# A nanobody against a Megasphaera single-stranded DNA-binding protein

The starting design was a 112-residue nanobody that laid its CDRs and a face of its framework against a single-stranded DNA-binding protein from Megasphaera. All structures and binding effects here were predicted by computer, not measured in a laboratory.

Target sequence, possibly a single domain: MNLCFISGNLGDDPRNSMTTNGQSVTRFSLASKKKYIDSNGETKEITNWHRIIAWNSLADDATLLSKGDYVEVKGAESTHSYEKDGEKKYITEIVAASITVPLGYFRNKQER

Starting nanobody: EVQLVESGGGLVQAGGSLRLSCVASGIIIEDNQMAWYRQPPGNERDWVATIRGERINYADSVKGRFTVSRDNAKNTLYLQMNSLEPEDTATYYCWDSNNRIWGQGTLVTVSS

The predicted pose of the binder on its target:
Amino acid sequence: MNLCFISGNLGDDPRNSMTTNGQSVTRFSLASKKKYIDSNGETKEITNWHRIIAWNSLADDATLLSKGDYVEVKGAESTHSYEKDGEKKYITEIVAASITVPLGYFRNKQER
Amino acid sequence: EVQLVESGGGLVQAGGSLRLSCVASGIIIEDNQMAWYRQPPGNERDWVATIRGERINYADSVKGRFTVSRDNAKNTLYLQMNSLEPEDTATYYCWDSNNRIWGQGTLVTVSS
Repeated sequence: MNLCFISGNLGDDPRNSMTTNGQSVTRFSLASKKKYIDSNGETKEITNWHRIIAWNSLADDATLLSKGDYVEVKGAESTHSYEKDGEKKYITEIVAASITVPLGYFRNKQER
Repeated sequence: EVQLVESGGGLVQAGGSLRLSCVASGIIIEDNQMAWYRQPPGNERDWVATIRGERINYADSVKGRFTVSRDNAKNTLYLQMNSLEPEDTATYYCWDSNNRIWGQGTLVTVSS
């Protein structure tokens, strides 16, 4: 089983293009934040970055998102390898199955 | 049955403006998710802007320079392009995301 649930804020505006096979693809980064209490009793925050990829109708819908928007992504991890300078490197993306926005998203719409 | 017909392309000097039109038949533009794409010579079709209801979003490369609007009485989608740069040279396409239908495109050439 390969399931990911990530919620957070977009780190950049989505990028979309149509492939030569007519598939829509959209990519964006998603920042998830976790708070913890350090050894001094102080609240600290760590940010994890996720690469999100969406296909076809979901990719088309994702073009309505903007940097800073808060979303929940459900999907699966996909890791690819490549070589750079003779060393094997890995890139992990989350292939989105759904992207959910908060209910209030529609009330706060702004013309861009 | 669904048709999208773009017009308004042409040759313009850098810094100039053009307004593109997309006249639709067989659909009601107001009800659909519509987009503008552009295809620079020898490249994939890149997303420019999406409109759905009252939401409009733009690619980073065109924000502040391009504006999408529609005239529901004429069933027409517009792309106002200001402060044009040579890299804006492309064939511009209207896209109906609901039916996955392209228009024929209109060529925009921005001279340096």

Numbering runs sequentially along each chain, with no antibody scheme, and residues belong to the binder unless marked as the target's.

Framework residues Y37, R45, W47 and W102, with W95 of CDR3, lay along the target's strand residues N16 and M18. Q33 of CDR1 and S97 and R100 of CDR3 converged on the target's helical D60, while T50, R52 and N57 of CDR2 covered the target's T63 to S66. Each candidate was made from, and compared with, the best design so far, called the incumbent.

## The CDRs along the target's D60 to S66

The first candidate combined R52K and N57L in CDR2. Put simply, the pair was predicted to make the binder stick far less tightly. R52 had rested on the target's L64, and N57 had hydrogen-bonded to the target's S66 and the backbone of its T63 and L65. Leucine cannot make those side-chain bonds, a plausible cost, but no reliable pose emerged and the two mutations were not separated.

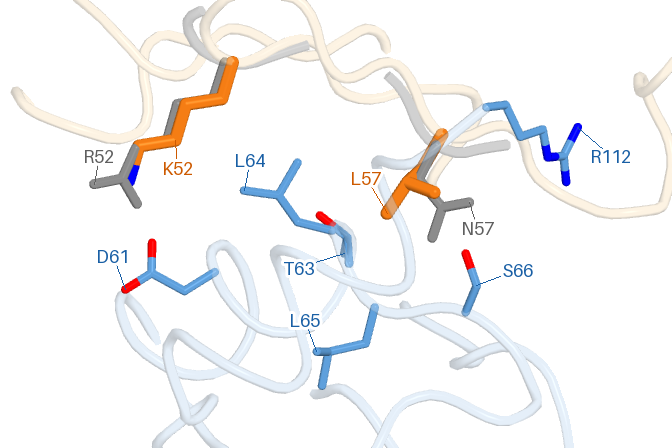
R52K and N57L near the target's D61 and T63 to S66, with old side chains gray, new ones orange and target residues blue. In every panel, a dashed line is a polar contact in that particular model; some don't hold up in repeat predictions, and the text doesn't count them.

For Q33L in CDR1 with E54W in CDR2, the computation gave tighter binding, and this candidate became the incumbent. Q33 had hydrogen-bonded to the backbone of the target's D60, whereas leucine packed against that residue. Position 54 had no consistent contact before or after. W95 gained a hydrogen bond to the target's D60, while those from E44 to the target's S17 and N57 to its S66 disappeared. Either mutation could have supplied the gain.

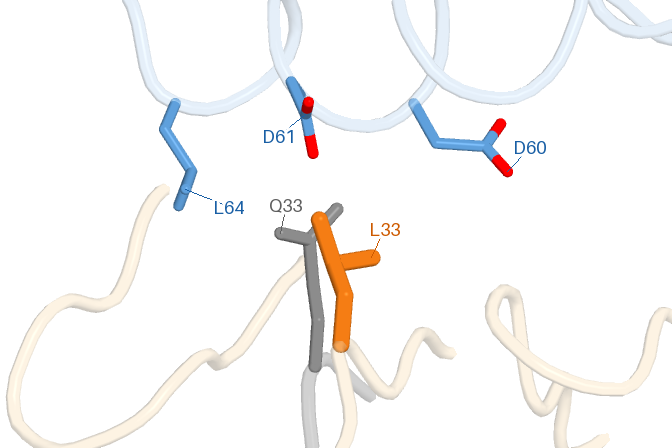
Q33L beside the target's D60, D61 and L64.

With R55I in CDR2 and S97N in CDR3, the predicted binding was far looser than the incumbent's. R55 had leaned on the target's L64, and S97 had sat against the target's D60, hydrogen-bonding to it. The variant could not be placed with confidence, so its own contacts offered no explanation.

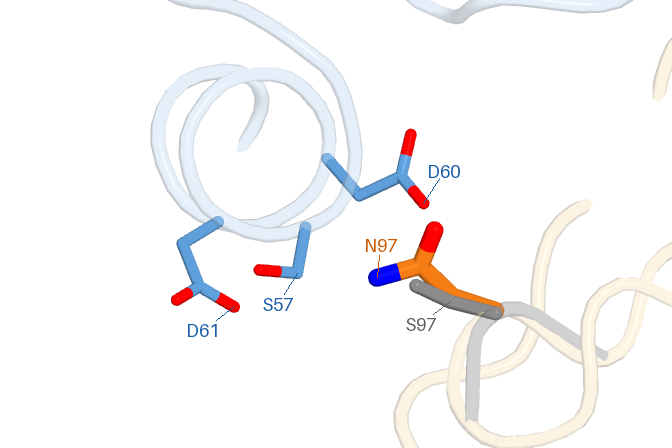
S97N laid onto the earlier design's pose, with the target's S57, D60 and D61.

W54R with S97L also left the binder sticking much less tightly in the prediction, again without a dependable pose. W54 had no regular partner to lose, but leucine removed the hydroxyl that S97 offered the target's D60. Position 97 was therefore the likelier culprit, though unproven.

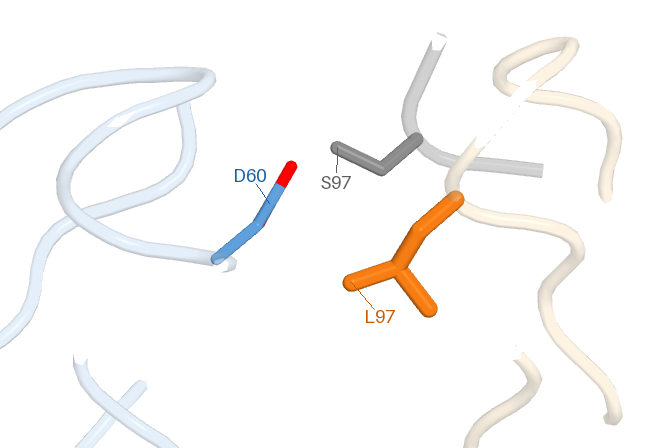
S97L beside the target's D60.

Computed binding was tighter for R55L with W95Y, and both mutations passed into the new incumbent. Arginine 55 had packed against the target's L64, and leucine contacted its F106 as well, a natural match of nonpolar surfaces. Tyrosine 95 kept tryptophan's contact with the target's M18 and hydrogen bond to its D60, and added packing against that aspartate. N57 also recovered its bond to the target's S66. Both mutations looked useful, but neither was tested alone.

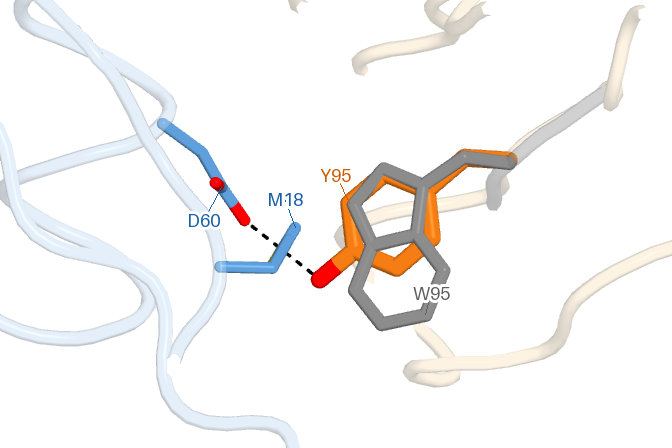
W95Y with the target's M18 and D60.

The candidate carrying N57F and S97Y was predicted to bind far more loosely than the incumbent. Both mutations put large rings where small polar side chains had been hydrogen-bonding, N57 around the target's T63 to S66 and S97 to the target's D60. Crowding or lost bonds could have been responsible, but no trustworthy pose was available to show which.

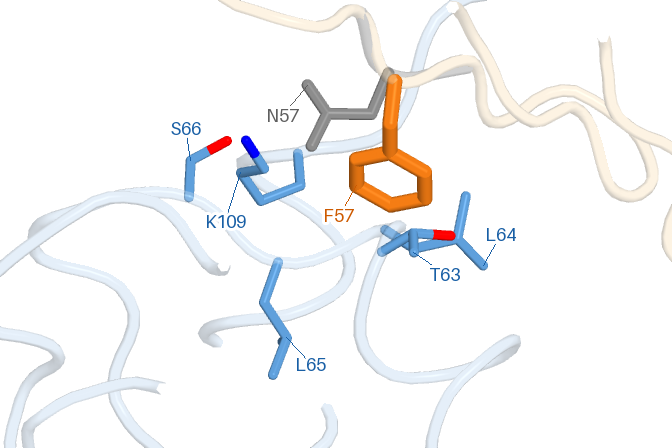
N57F laid onto the earlier design's pose, with the target's T63 to S66 and K109.

N98K, alone in CDR3, made the modelled binder stick more tightly and was carried into the incumbent. Neither asparagine nor lysine touched the target consistently, so direct contacts did not explain the gain. A longer-range attraction to the target's acidic D60 and D61 was one possibility.

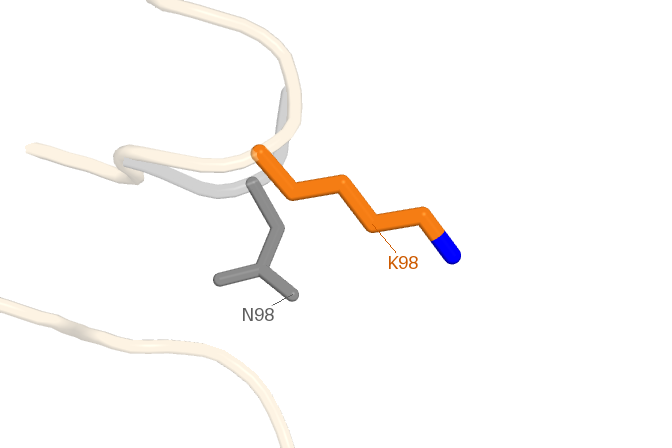
N98K, with no target residue close enough to be drawn.

## The target's helical surfaces

For L33I with T50A, computed binding was much weaker. Isoleucine preserved leucine's packing against the target's D60 and D61 and even reached its L64. Alanine, however, gave up the hydrogen bond from T50 to the target's T63 and only grazed that residue and its neighbor L64. The contacts pointed to T50A, without clearing L33I.

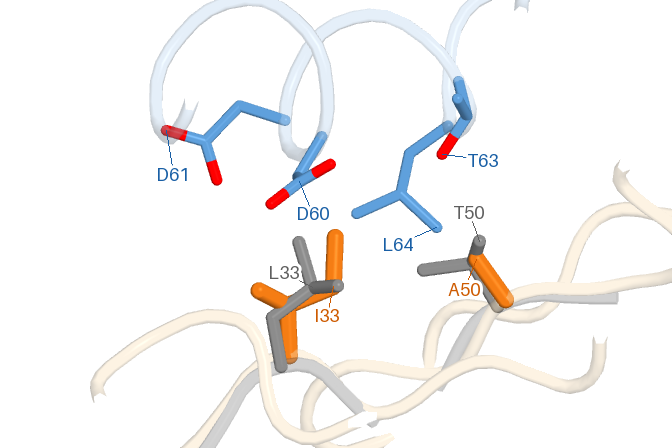
L33I and T50A with the target's D60, D61, T63 and L64.

L33Y with S97G gave a binder predicted to be far looser than the incumbent. Tyrosine formed hydrogen bonds to the target's T63 and the backbone of its D60, but lacked leucine's packing against the target's D61. Glycine, having no hydroxyl, lost serine's bond to the target's D60 and scarcely met it. New hydrogen bonds at one position did not rescue the pair.

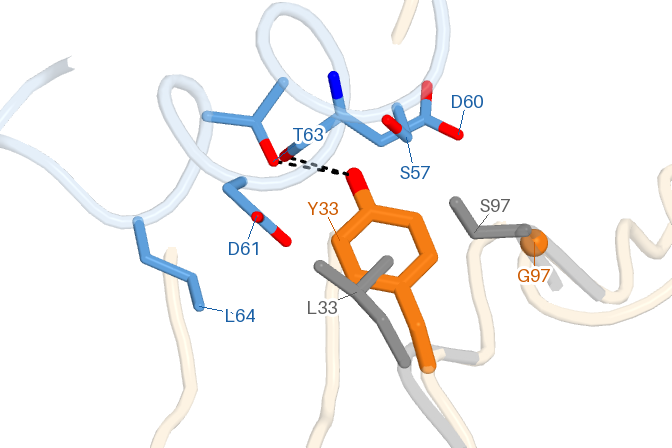
L33Y and S97G with the target's S57, D60, D61, T63 and L64.

In plain terms, L55K was predicted to make the binder stick less tightly. In the current incumbent, L55 nestled among the target's L64, Y105, F106 and K109, and lysine retained only the first of these. Neighboring W54, which by now also lay against the target, lost contact with its F106 and Q110. A charged side chain probably suited this largely nonpolar patch poorly.

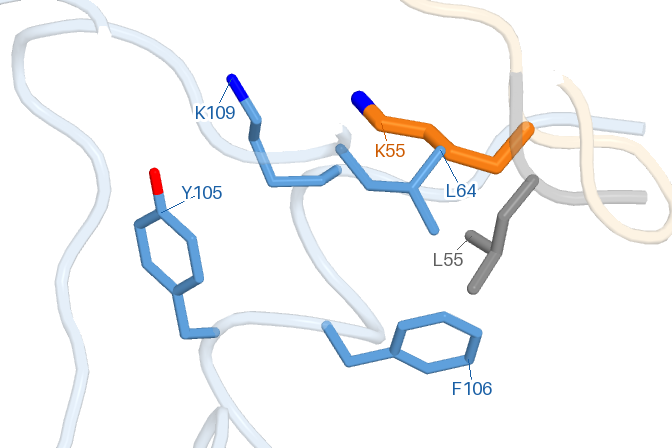
L55K with the target's L64, Y105, F106 and K109.

The computation for L33R gave much weaker binding. Where leucine had simply packed, arginine formed salt bridges with the target's D60 and D61, an attractive change on paper. Yet Y95 and S97 both lost their hydrogen bonds to the target's D60, and Y95 lost its packing there too. Arginine seemed to displace the aspartate's existing partners at a greater cost than it repaid.

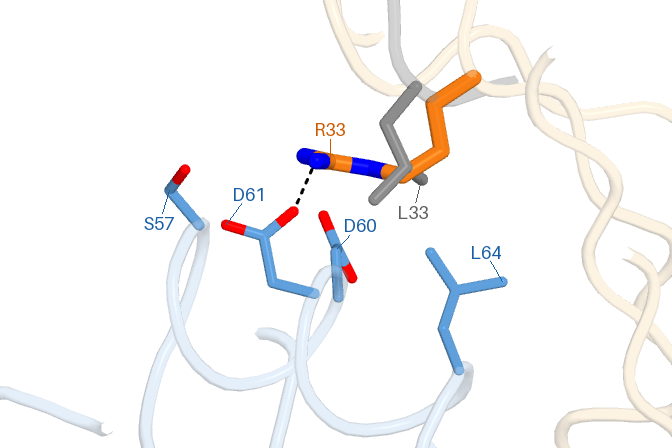
L33R with the target's S57, D60, D61 and L64.

Combining L33Q with S97N left predicted binding far below the incumbent's. Glutamine traded leucine's packing for its original hydrogen bond to the backbone of the target's D60. Asparagine touched that aspartate but no longer hydrogen-bonded to it as serine had. Y95 came away from it too, and L55 from the target's L64, suggesting a disturbance beyond the mutated sites.

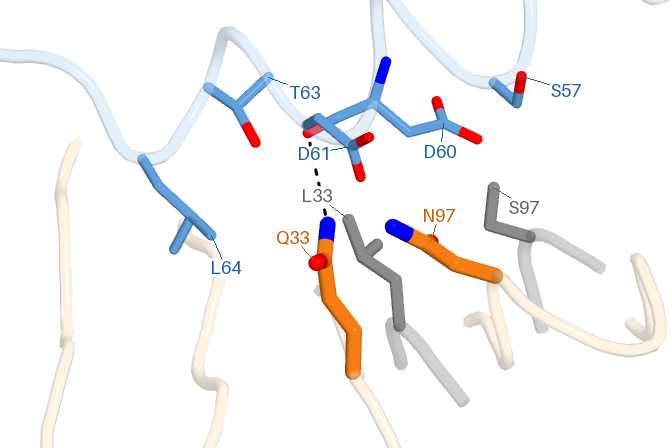
L33Q and S97N with the target's S57, D60, D61, T63 and L64.

T50I alone made the binder stick far less tightly in the model. Isoleucine packed against the target's T63 and L64 but could not reproduce threonine's hydrogen bond to the former, and Y37 lost its packing against the target's N16. Since both the smaller alanine and the larger isoleucine lacked that bond, the hydroxyl was probably what mattered.

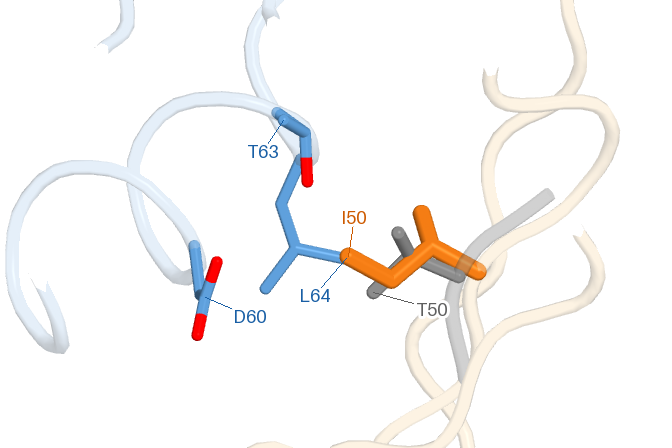
T50I with the target's D60, T63 and L64.

## CDR3 near the target's M18 and D60, and the CDR2 edge

Much weaker binding was computed for I56M with Y95Q. Position 56 in CDR2 merely brushed the target's L64 with either side chain. Glutamine 95 hardly reached the target's M18 and D60, where tyrosine had packed against both and hydrogen-bonded to the aspartate. Losing the ring was the more plausible cause.

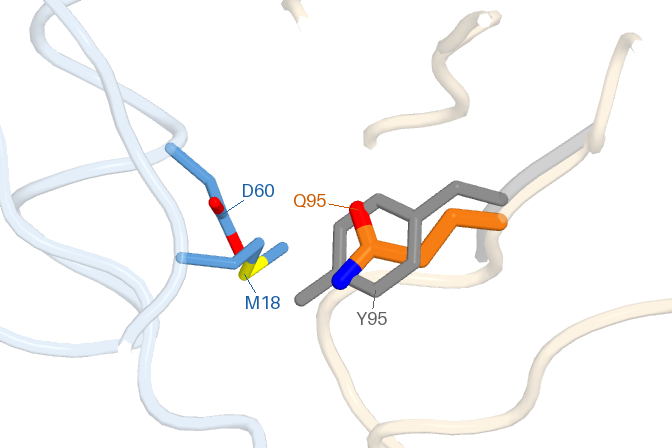
Y95Q with the target's M18 and D60.

With Y95F, predicted binding was looser than the incumbent's. Phenylalanine kept the packing against the target's M18 but lost both the hydrogen bond and the packing at its D60. Because this mutation removed only a hydroxyl, it suggested that the ring served the methionine while the hydroxyl secured the aspartate.

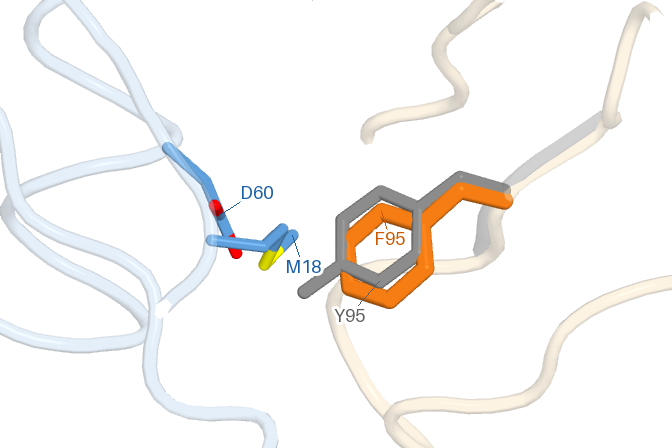
Y95F with the target's M18 and D60.

L55I with S97H was expected to make the binder stick much less tightly, and it yielded no credible pose. Isoleucine branches closer to the backbone than leucine and might have fitted differently among the target's L64, Y105, F106 and K109. Histidine put a ring where serine had bonded to the target's D60. Both isoleucine 55 candidates also altered S97, so the effect of isoleucine itself remained unknown.

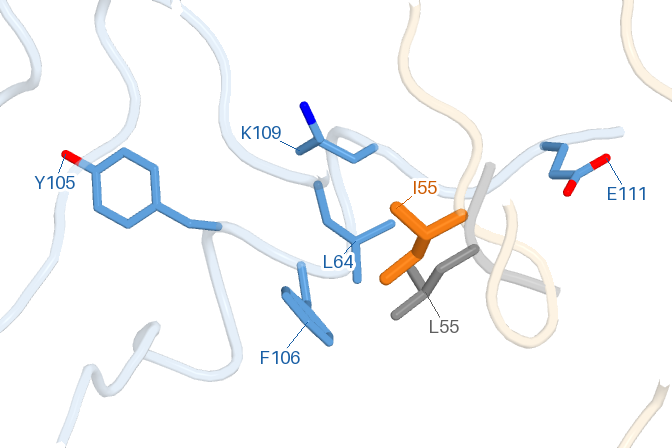
L55I with the target's L64, Y105, F106, K109 and E111.

For W54Y with L55N, computed binding was about unchanged, and the incumbent stayed. W54 had lain against the target's F106, K109 and Q110, whereas tyrosine found no lasting partner. Asparagine left the patch that L55 had occupied, instead touching the target's T63 and hydrogen-bonding to the backbone of its P14. The binder had adopted a different pose, so the tie did not show that these residues were interchangeable in the original one.

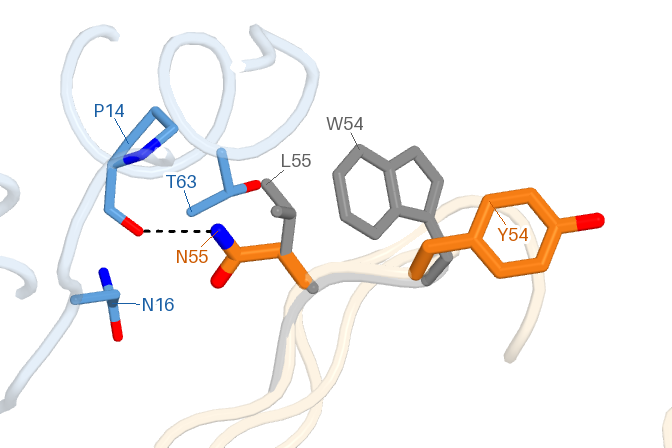
W54Y and L55N near the target's P14, N16 and T63, with the old binder laid onto the new pose.

The candidate with L33I and Y95W was predicted to be far looser than the incumbent. Isoleucine packed against the target's D60 and D61 as leucine had. Tryptophan kept the contact with the target's M18 and the hydrogen bond to its D60, but lost tyrosine's packing against that aspartate. These modest differences did not readily explain so large a drop.

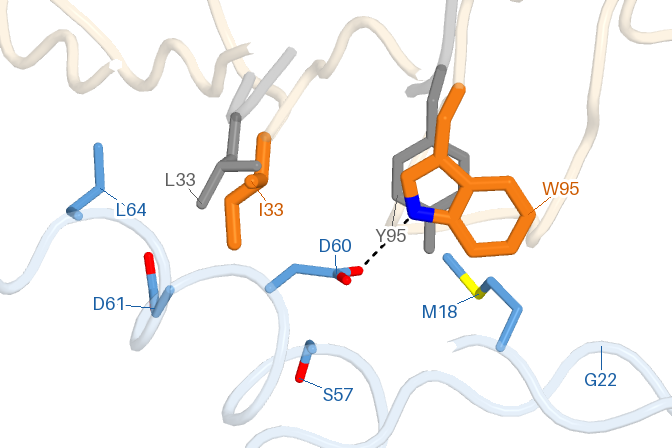
L33I and Y95W with the target's M18, G22, S57, D60, D61 and L64.

Simply put, S97K made the binder stick far less tightly in the prediction. Lysine gained a hydrogen bond to the target's S57 and a salt bridge to its D61, but gave up serine's hydrogen bond to its D60, and L33 lost its packing against both aspartates. The site appeared to need a short hydroxyl side chain, a reading consistent with every replacement tried there.

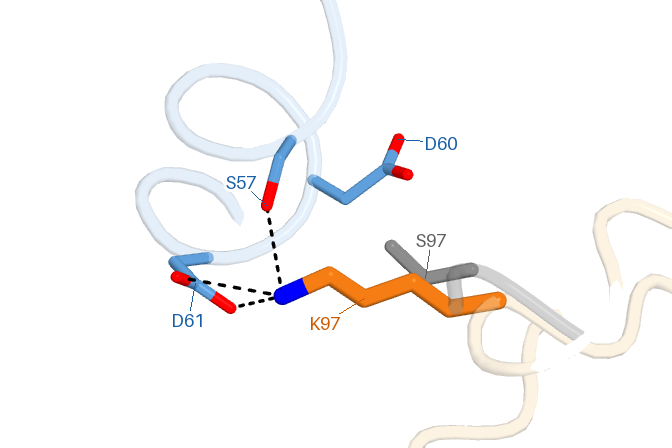
S97K with the target's S57, D60 and D61.

## The assembled interface

The best design overall carried Q33L, E54W, R55L, W95Y and N98K. It was predicted to bind far better than the start, with a confidently modelled interface.

Final nanobody: EVQLVESGGGLVQAGGSLRLSCVASGIIIEDNLMAWYRQPPGNERDWVATIRGWLINYADSVKGRFTVSRDNAKNTLYLQMNSLEPEDTATYYCYDSKNRIWGQGTLVTVSS

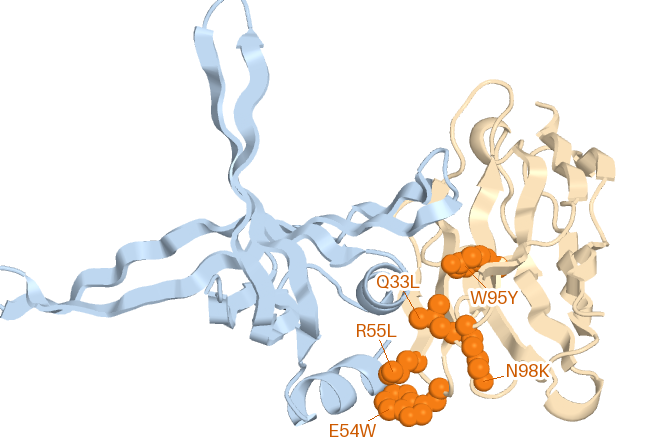
The whole final complex, with the target pale blue, the binder pale orange and side chains that differ from the start as orange spheres.

## What this target wants from a binder

The predictions favored a close-fitting group around the target's D60: leucine at 33 for packing, tyrosine at 95 to reach both that aspartate and the target's M18, and serine at 97 for a short hydrogen bond. R100 supplied a salt bridge there, and Y37 and W102 helped cover the target's M18, though these three were never varied.

In CDR2, the predictions favored threonine at 50, bonded to the target's T63, and leucine at 55 against the target's L64, Y105 and F106, with W54 alongside. N57 bonded to the target's backbone and S66 and looked worth keeping, although it was only changed in pairs. Lysine was favored at 98 despite having no steady contact.

The changes to avoid, on these predictions, were removing the hydroxyl at 50, 95 or 97, enlarging position 97, and putting lysine at 55. The target's aspartates also proved a poor reason to add positive charge at 33 or 97, where new salt bridges came at the expense of existing contacts and predicted binding fell sharply.